# Interface mutations in a minibinder against Thiothrix YbaZ

The binder covers a surface of helices and loops on the O(6)-alkylguanine repair protein YbaZ from Thiothrix, where aromatic and aliphatic side chains lie among charged and polar groups. The binder has 83 residues in three helices.

Target sequence: MAKLSKTARIYAVVQQIPVSCVATYGDIAKLAGLPRHARLVGYALHALPANSELPWYRVVNSQGQLSLGKLSPAGAAEQYERLTSEGVTFTSQGRVPLKHYRWQPHPLAWEAFILNL

Starting binder sequence: MEEEEEKEKEELIKLAKEIVKVYREFRKAFAKVAENGGKNKEDEKKYDELKEYLDKLFDRFFALFIKNGLSPSEILKLFREVQ

In silico complex, binder last:
Amino acid sequence: MAKLSKTARIYAVVQQIPVSCVATYGDIAKLAGLPRHARLVGYALHALPANSELPWYRVVNSQGQLSLGKLSPAGAAEQYERLTSEGVTFTSQGRVPLKHYRWQPHPLAWEAFILNL
Amino acid sequence: MEEEEEKEKEELIKLAKEIVKVYREFRKAFAKVAENGGKNKEDEKKYDELKEYLDKLFDRFFALFIKNGLSPSEILKLFREVQ
């Protein structure tokens, strides 16, 4: 039984992405108990206030592309800067190599986490 | 060599300007989706189309920026200048 709204669940999942790791919009939706609702993740990130401390910049699309995370045309440039400062190395095509950086939480620990939201 | 770099810097500026322009339309499309709670399919289609176009623009932009060895601060400055 979820005690949080869909948006609050999405934010709770995003908060758990470790430094130097990334997750796709689909990953966040699935981990938030909202499979097939990757668009809702996009909406939730767009709704973040400009001064949010949530690690929105660790969310990328399924191709590892930087995209419109939270805010502005410069938002993707900020995303690049923050990921680079955390040690993420981009491909020559400007993408995050998901093989190396994709967050893979332990399934049983994550199921316990999501049940207590 | 220097001529090629100058052409690519000009393309980066053009892409940044187009990104800013399309982003303004994207914000309007998102506002409509937010007002309707995501229940209007025409509004969602417009949002998806603009997002797809922006993804293409950013893909080209970041490929050029990486190729030309630009720093994050240079890119942030570029976006401030074209707004």
């Amino acid at each position: 039984m979820a005690k949080l709204s869909k948006t609050a669940r999405i934010y709770a999942v995003v908060q758990q992405i470790p430094v130097s790791c990334v997750a796709t919009y689909g990953d966040i939706a699935k981990l938030a108990g909202l499979p097939r609702h990757a668009r809702l993740v996009g909406y939730a990130l767009h709704a973040l206030p400009a001064n949010s401390e949530l690690p929105w910049y660790r969310v990328v699309n399924s191709q590892g592309q930087l995209s419109l995370g939270k805010l502005s045309p410069a938002g993707a440039a900020e995303q690049y800067e923050r990921l680079t400062s955390e040690g993420v190395t981009f491909t020559s095509q400007g993408r995050v190599p998901l093989k190396h950086y994709r967050w893979q939480p332990h399934p049983l620990a994550w199921e316990a986490f999501i049940l207590n939201l | 060599m220097e001529e090629e770099e100058e052409k690519e810097k000009e393309e980066l500026i053009k892409l940044a300007k187009e990104i800013v322009k399309v982003y303004r339309e994207f914000r309007k499309a998102f506002a409509k989706v937010a007002e309707n709670g995501g229940k209007n399919k025409e509004d969602e289609k417009k949002y998806d189309e603009l997002k797809e176009y922006l993804d293409k623009l950013f893909d080209r932009f970041f490929a050029l920026f990486i190729k030309n060895g630009l720093s994050p601060s240079e890119i942030l400055k570029l976006f401030r200048e074209v707004q």

All structures and outcomes here are computational predictions, untested by experiment. Mutations are always in the binder, and each mutant is built on and compared with the best design so far.

## L76->Q

L76, in helix 3, rests against target A77. The mutant is predicted to bind far more tightly than the starting design and is carried forward. Q76 hydrogen-bonds to target E81, suggesting that a polar donor suits this acidic neighborhood better than leucine.

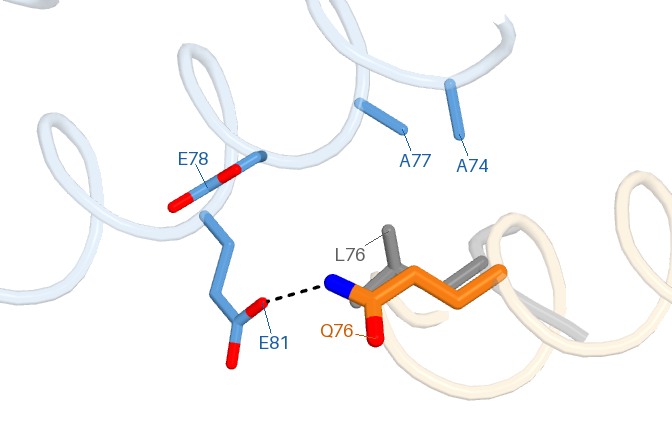
L76->Q with target A74, A77, E78 and E81; the old side chain is gray, the new one orange and target residues blue. Each close-up shows one of several predicted models, with close polar atoms joined by dashes; only those that persist from model to model count as bonds in the text.

## I19->Q

I19, in helix 1, only grazes target P73. The mutation seems to hurt predicted binding badly and is dropped. Q19 has no stable target contact. Isoleucine may support the binder's own packing, though the contacts do not establish this.

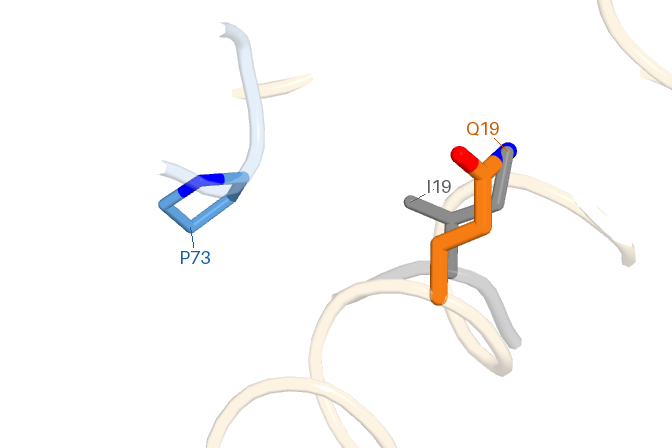
I19->Q beside target P73.

## D59->A, Q76->V, Q83->E

D59 (helix 2) touches target Q65 and forms a salt bridge with R95, Q76 bonds to target E81, and terminal Q83 grazes target P73. This mutant's modeled hold is weaker, and it is discarded. A59 and E83 keep their nonbonded contacts, but the salt bridge goes, and V76 merely brushes target A77. Losing the E81 hydrogen bond probably contributes.

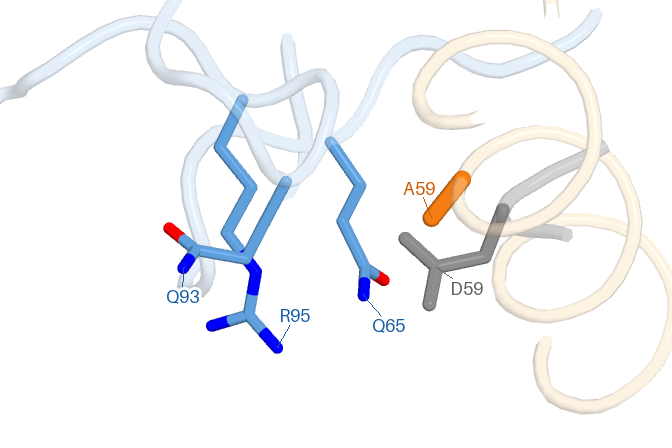
D59->A with target Q65, Q93 and R95.

## F30->N, F58->D, Q83->I

F30 (helix 1) lies against target Y43, H46 and L71, F58 (helix 2) meets target A76, and Q83 grazes target P73. If tested, this mutant is expected to fall far behind the best design so far, and it is dropped. It cannot be placed reliably on the target. Making two aromatic positions small and polar plausibly removes essential hydrophobic surface.

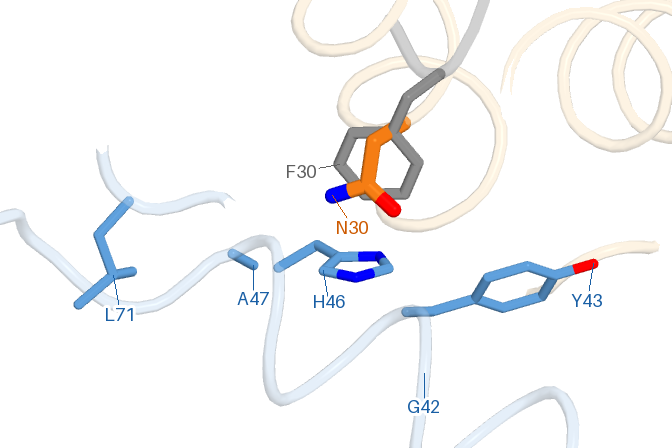
F30->N with target Y43, H46 and L71.

## F30->V, D59->Y, F62->I

F30 covers target Y43, H46 and L71, D59 pairs with target R95, and F62 (helix 2) contacts target L66, A76, A77 and Y80. For predicted binding, the combination is neutral, and it is not kept. V30 retains target H46 and L71, Y59 touches target Q65, and I62 retains target L66 and A76. Smaller hydrophobic residues appear tolerable, perhaps helped by binder I66 settling against target Y80 and F90.

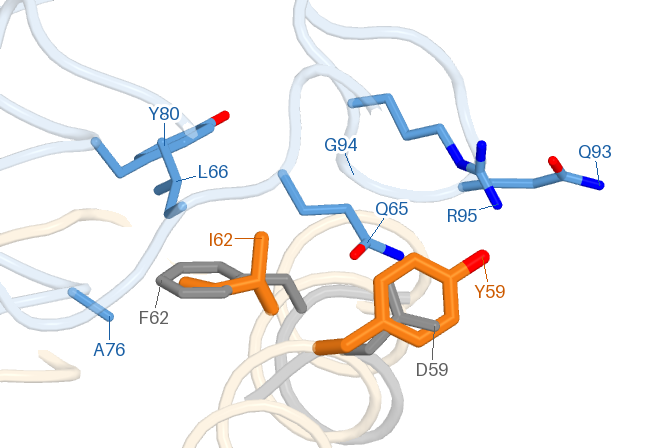
F62->I and D59->Y with target Q65, L66, A76, Y80 and R95.

## F30->N, V33->N, D59->W

F30 and V33, in helix 1, share target Y43, while D59 engages target Q65 and R95. As modeled, the mutations greatly impair binding and are dropped. N30 hydrogen-bonds to the backbone of target Y43, N33 also bonds to that tyrosine, and W59 touches target Q65. The new bonds probably cannot repay the lost nonpolar packing, including binder F26's contacts with target L68 and L71.

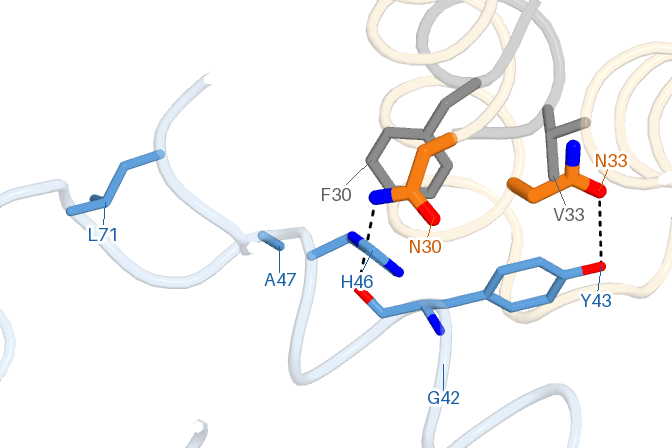
F30->N and V33->N with target Y43, H46 and L71.

## F62->Q, F65->N, I66->Q

In helix 2, F62 and F65 press against target Y80, and I66 skims it and the target loop from F90 to G94. The mutant is predicted to bind far more loosely and is discarded. No reliable binding arrangement emerges, possibly because amides poorly match this largely hydrophobic patch.

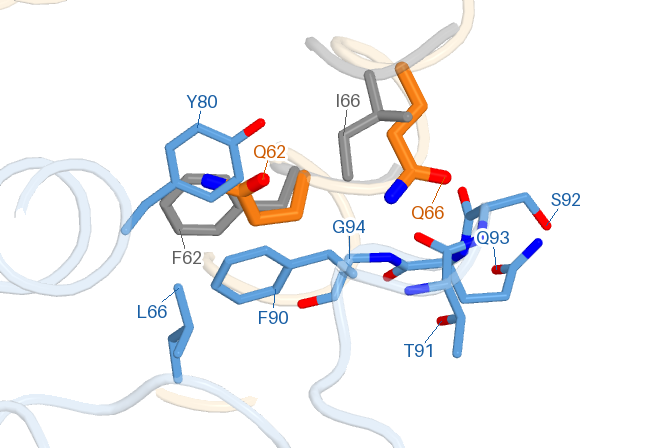
F62->Q and I66->Q, laid onto the earlier design's pose, with target L66, Y80, F90 and G94.

## G38->L

G38, in the loop after helix 1, has no lasting target contact. The mutation seems to damage predicted binding severely and is dropped. L38 reaches target Y43, but hydrogen bonds from binder E44 to target Y43 and binder K51 to target S67 disappear. The loop may need a backbone conformation that glycine adopts more easily.

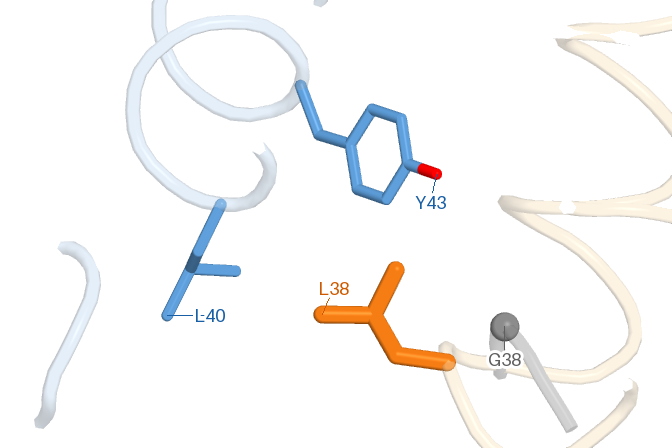
G38->L with target L40 and Y43.

## Y23->G, R27->T, V33->I, D59->S

In helix 1, Y23 covers target L68, L71, S72 and P73, R27 grazes target L71, and V33 meets target Y43; in helix 2, D59 pairs with target R95. This mutant's predicted hold is stronger, and all four mutations are carried forward. G23 gives up the tyrosine's contacts, T27 and I33 keep their predecessors' partners, and S59 hydrogen-bonds to the backbone of target Q93. That bond and a salt bridge from binder E44 to target R39 may help, but no mutation is isolated.

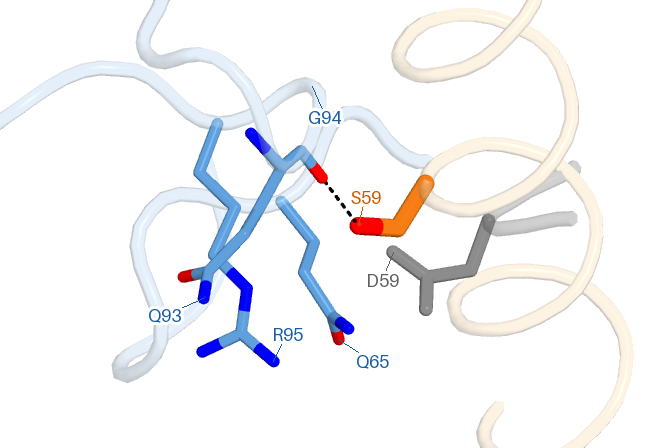
D59->S with target Q65, Q93, G94 and R95.

## Q76->W

Q76 touches and hydrogen-bonds to target E81. The mutant is expected to come out level with the best design so far, so glutamine stays. W76 keeps the bond and adds contacts with target A74 and E78. A donor, which both side chains supply, seems to matter more than bulk.

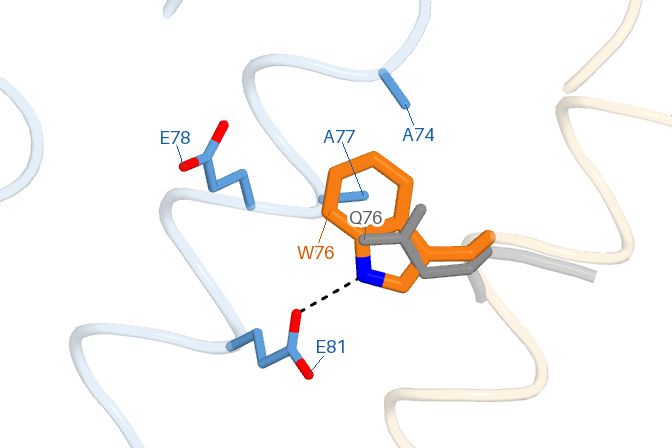
Q76->W with target A74, A77, E78 and E81.

## I13->L, I33->V, I75->A

I13 (helix 1) lacks a stable target contact, I33 meets target Y43, and I75 (helix 3) touches target A77 and Y80. The combination is neutral for computed binding and is not kept. L13 remains unengaged, V33 still meets target Y43, and A75 only brushes target A77. Neither position 33 nor 75 appears to need isoleucine's full size.

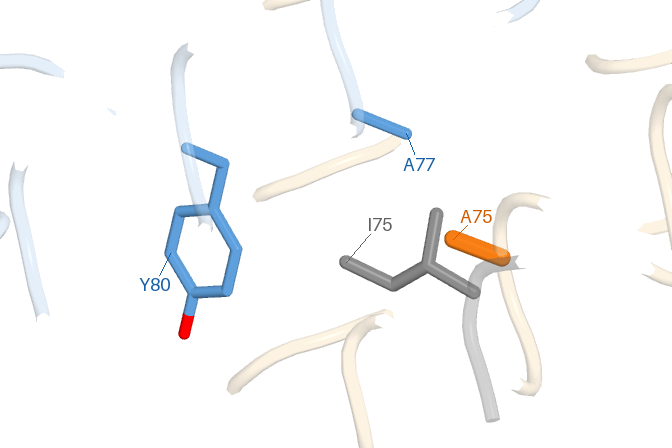
I75->A with target A77 and Y80.

## D55->G, F58->V, F62->L

Along helix 2, D55 hydrogen-bonds to target N61 and S67, F58 touches target S67, L68 and A76, and F62 meets target L66, A76 and Y80. As modeled, the mutations enhance binding and are carried forward. G55 loses the bonds, V58 contacts target L66 and A76, and L62 reaches target F90 and G94 as well as L66 and Y80. Smaller side chains may together let the helix seat more snugly.

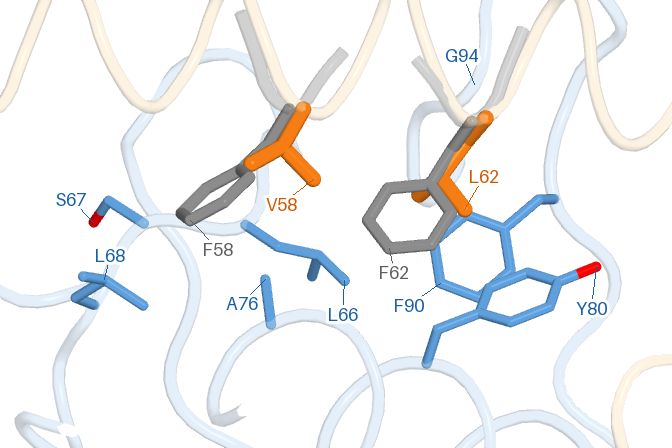
F62->L and F58->V with target L66, A76, Y80, F90 and G94.

## K56->S

K56, in helix 2, lightly touches target Q65. Predicted binding is on par with the best design so far, and lysine stays. S56 makes the same marginal contact, suggesting that this position contributes little.

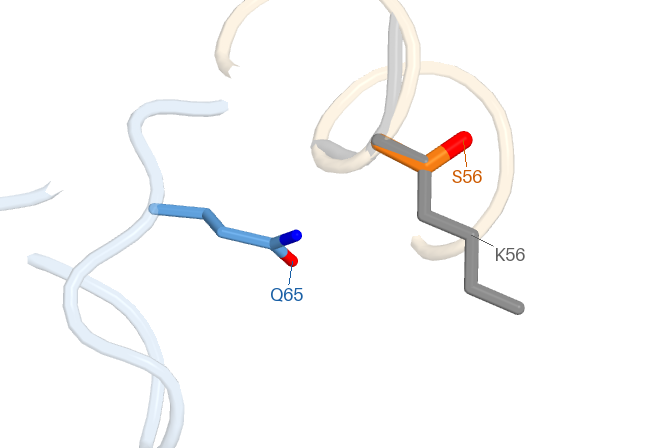
K56->S beside target Q65.

## G38->L, E44->G, K45->E

E44 (helix 2) forms a salt bridge with target R39, whereas binder G38 and K45 have no stable target contacts. The set seems to hurt predicted binding greatly and is dropped. L38 touches target Y43, G44 loses the bridge, and E45 stays unengaged. G38->L, harmful alone, could explain the loss, leaving the bridge's share unknown.

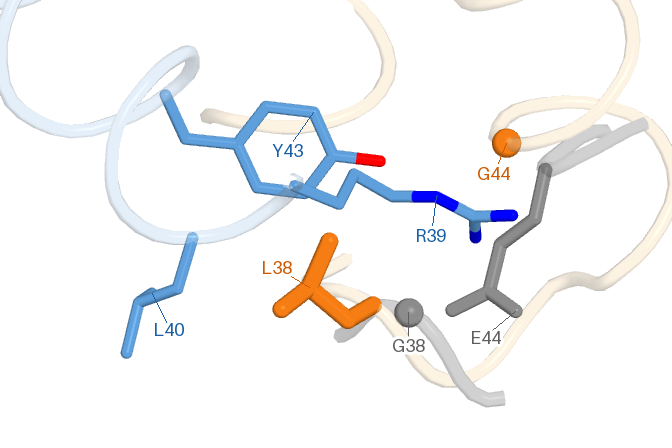
E44->G and G38->L with target R39, L40 and Y43.

## G23->S, F26->L, S73->K

G23 grazes target L68, F26 (helix 1) covers target H46, L68 and L71, and S73 (helix 3) skims target E81. The modeled hold is essentially unchanged, and the mutant is not kept. S23 meets target P73, L26 retains only target H46, and K73 remains peripheral. New hydrogen bonds from binder K51 to target Y25 and S67 may offset the lost packing.

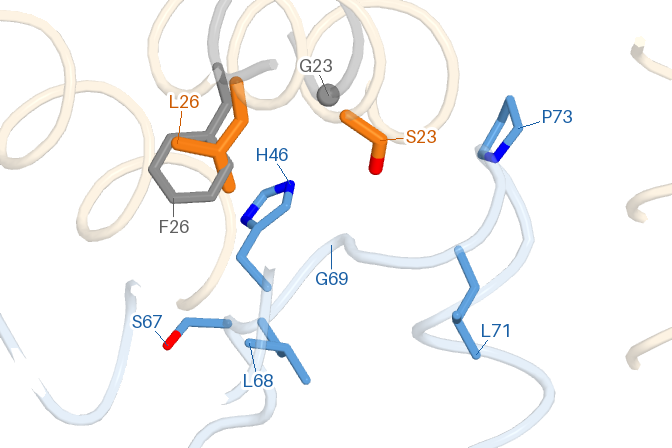
F26->L and G23->S with target H46, L68, L71 and P73.

## T27->N, D48->E, L62->F

T27 grazes target L71, D48 (helix 2) forms a salt bridge with target R39, and L62 contacts target L66, Y80, F90 and G94. This mutant is expected to trail the best design so far by a wide margin and is discarded. N27 hydrogen-bonds to target H46, E48 touches target R39 without the bridge, and F62 exchanges target F90 and G94 for A76. Poorer fit at position 48 or 62 may be responsible, although the effects cannot be separated.

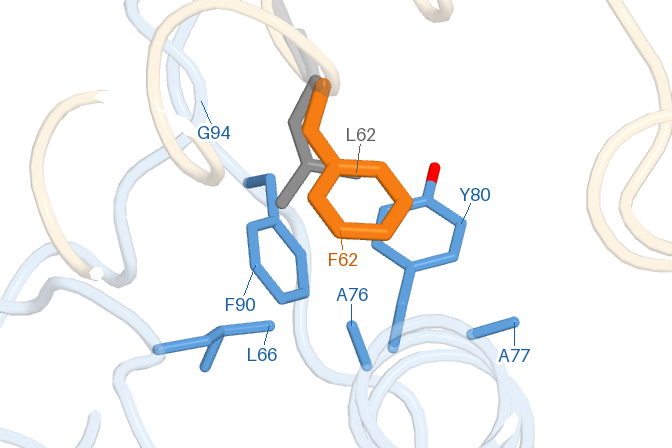
L62->F with target L66, A76, Y80, F90 and G94.

## T27->I

T27 has only slight contact with target L71. For predicted binding, the mutation is neutral, and threonine stays. I27 lies against target L71, S72 and P73, while binder Q83 loses its contact with that proline. Extra coverage of this loop apparently brings no net benefit.

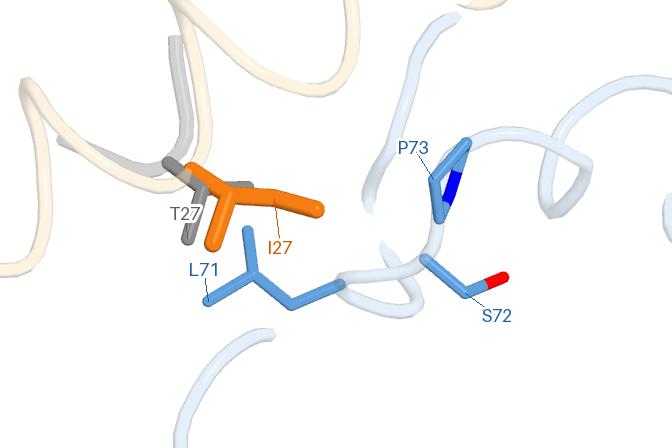
T27->I with target L71, S72 and P73.

## D48->R, K51->T, I75->V

D48 pairs with target R39, K51 (helix 2) lies along target Y25 and S67, and I75 meets target A77 and Y80. As modeled, the mutations strongly impair binding and are dropped. R48 loses stable contact, T51 only grazes target S67, and V75 retains target A77; binder Y47 also releases target H46. Since alanine is tolerated at position 75 in another mutant, charge repulsion at 48 and shortening at 51 are the likelier causes.

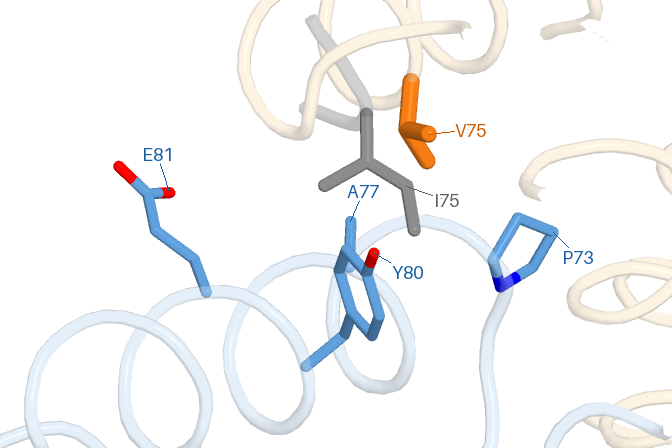
I75->V with target P73, A77, Y80 and E81.

## The final design and what the target favors

The best design overall carries Y23->G, R27->T, V33->I, D55->G, F58->V, D59->S, F62->L and L76->Q, and is predicted to bind far better than the start.

Final binder sequence: MEEEEEKEKEELIKLAKEIVKVGREFTKAFAKIAENGGKNKEDEKKYDELKEYLGKLVSRFLALFIKNGLSPSEIQKLFREVQ

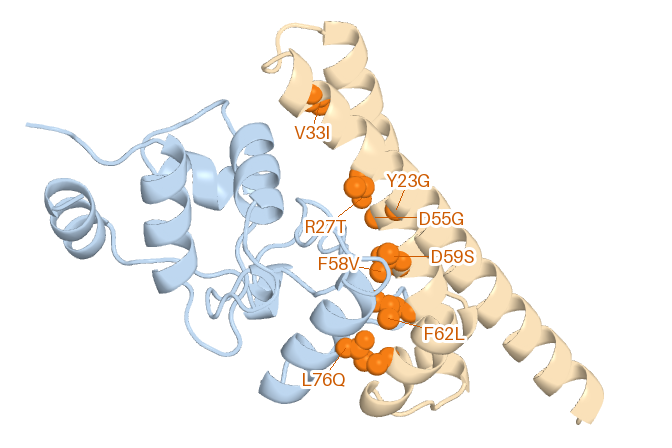
The final complex, with the target pale blue, the binder pale orange and side chains that differ from the start as orange spheres.

The predictions favor nonpolar coverage of two target patches. Binder positions 26, 30 and 33 cover target Y43, H46, L68 and L71, and tolerate smaller hydrophobic residues. Binder positions 58, 62 and 65 cover target L66, A76, Y80 and F90, where the favored combination has compact V58 and L62 alongside G55 and F65.

Around these patches, the predictions favor a hydrogen-bond donor at binder position 76 for target E81, the clearest gain from a single mutation. Evidence from combined mutations also supports keeping binder D48 opposite target R39, binder K51 beside target Y25 and S67, and binder S59 near the backbone of target Q93 and G94.

The predictions disfavor polar replacements across either hydrophobic patch, glutamine at binder position 19, leucine in place of binder G38, and probably a positive charge facing target R39. Added contacts alone, as with binder I27 or W76, do not ensure better predicted binding.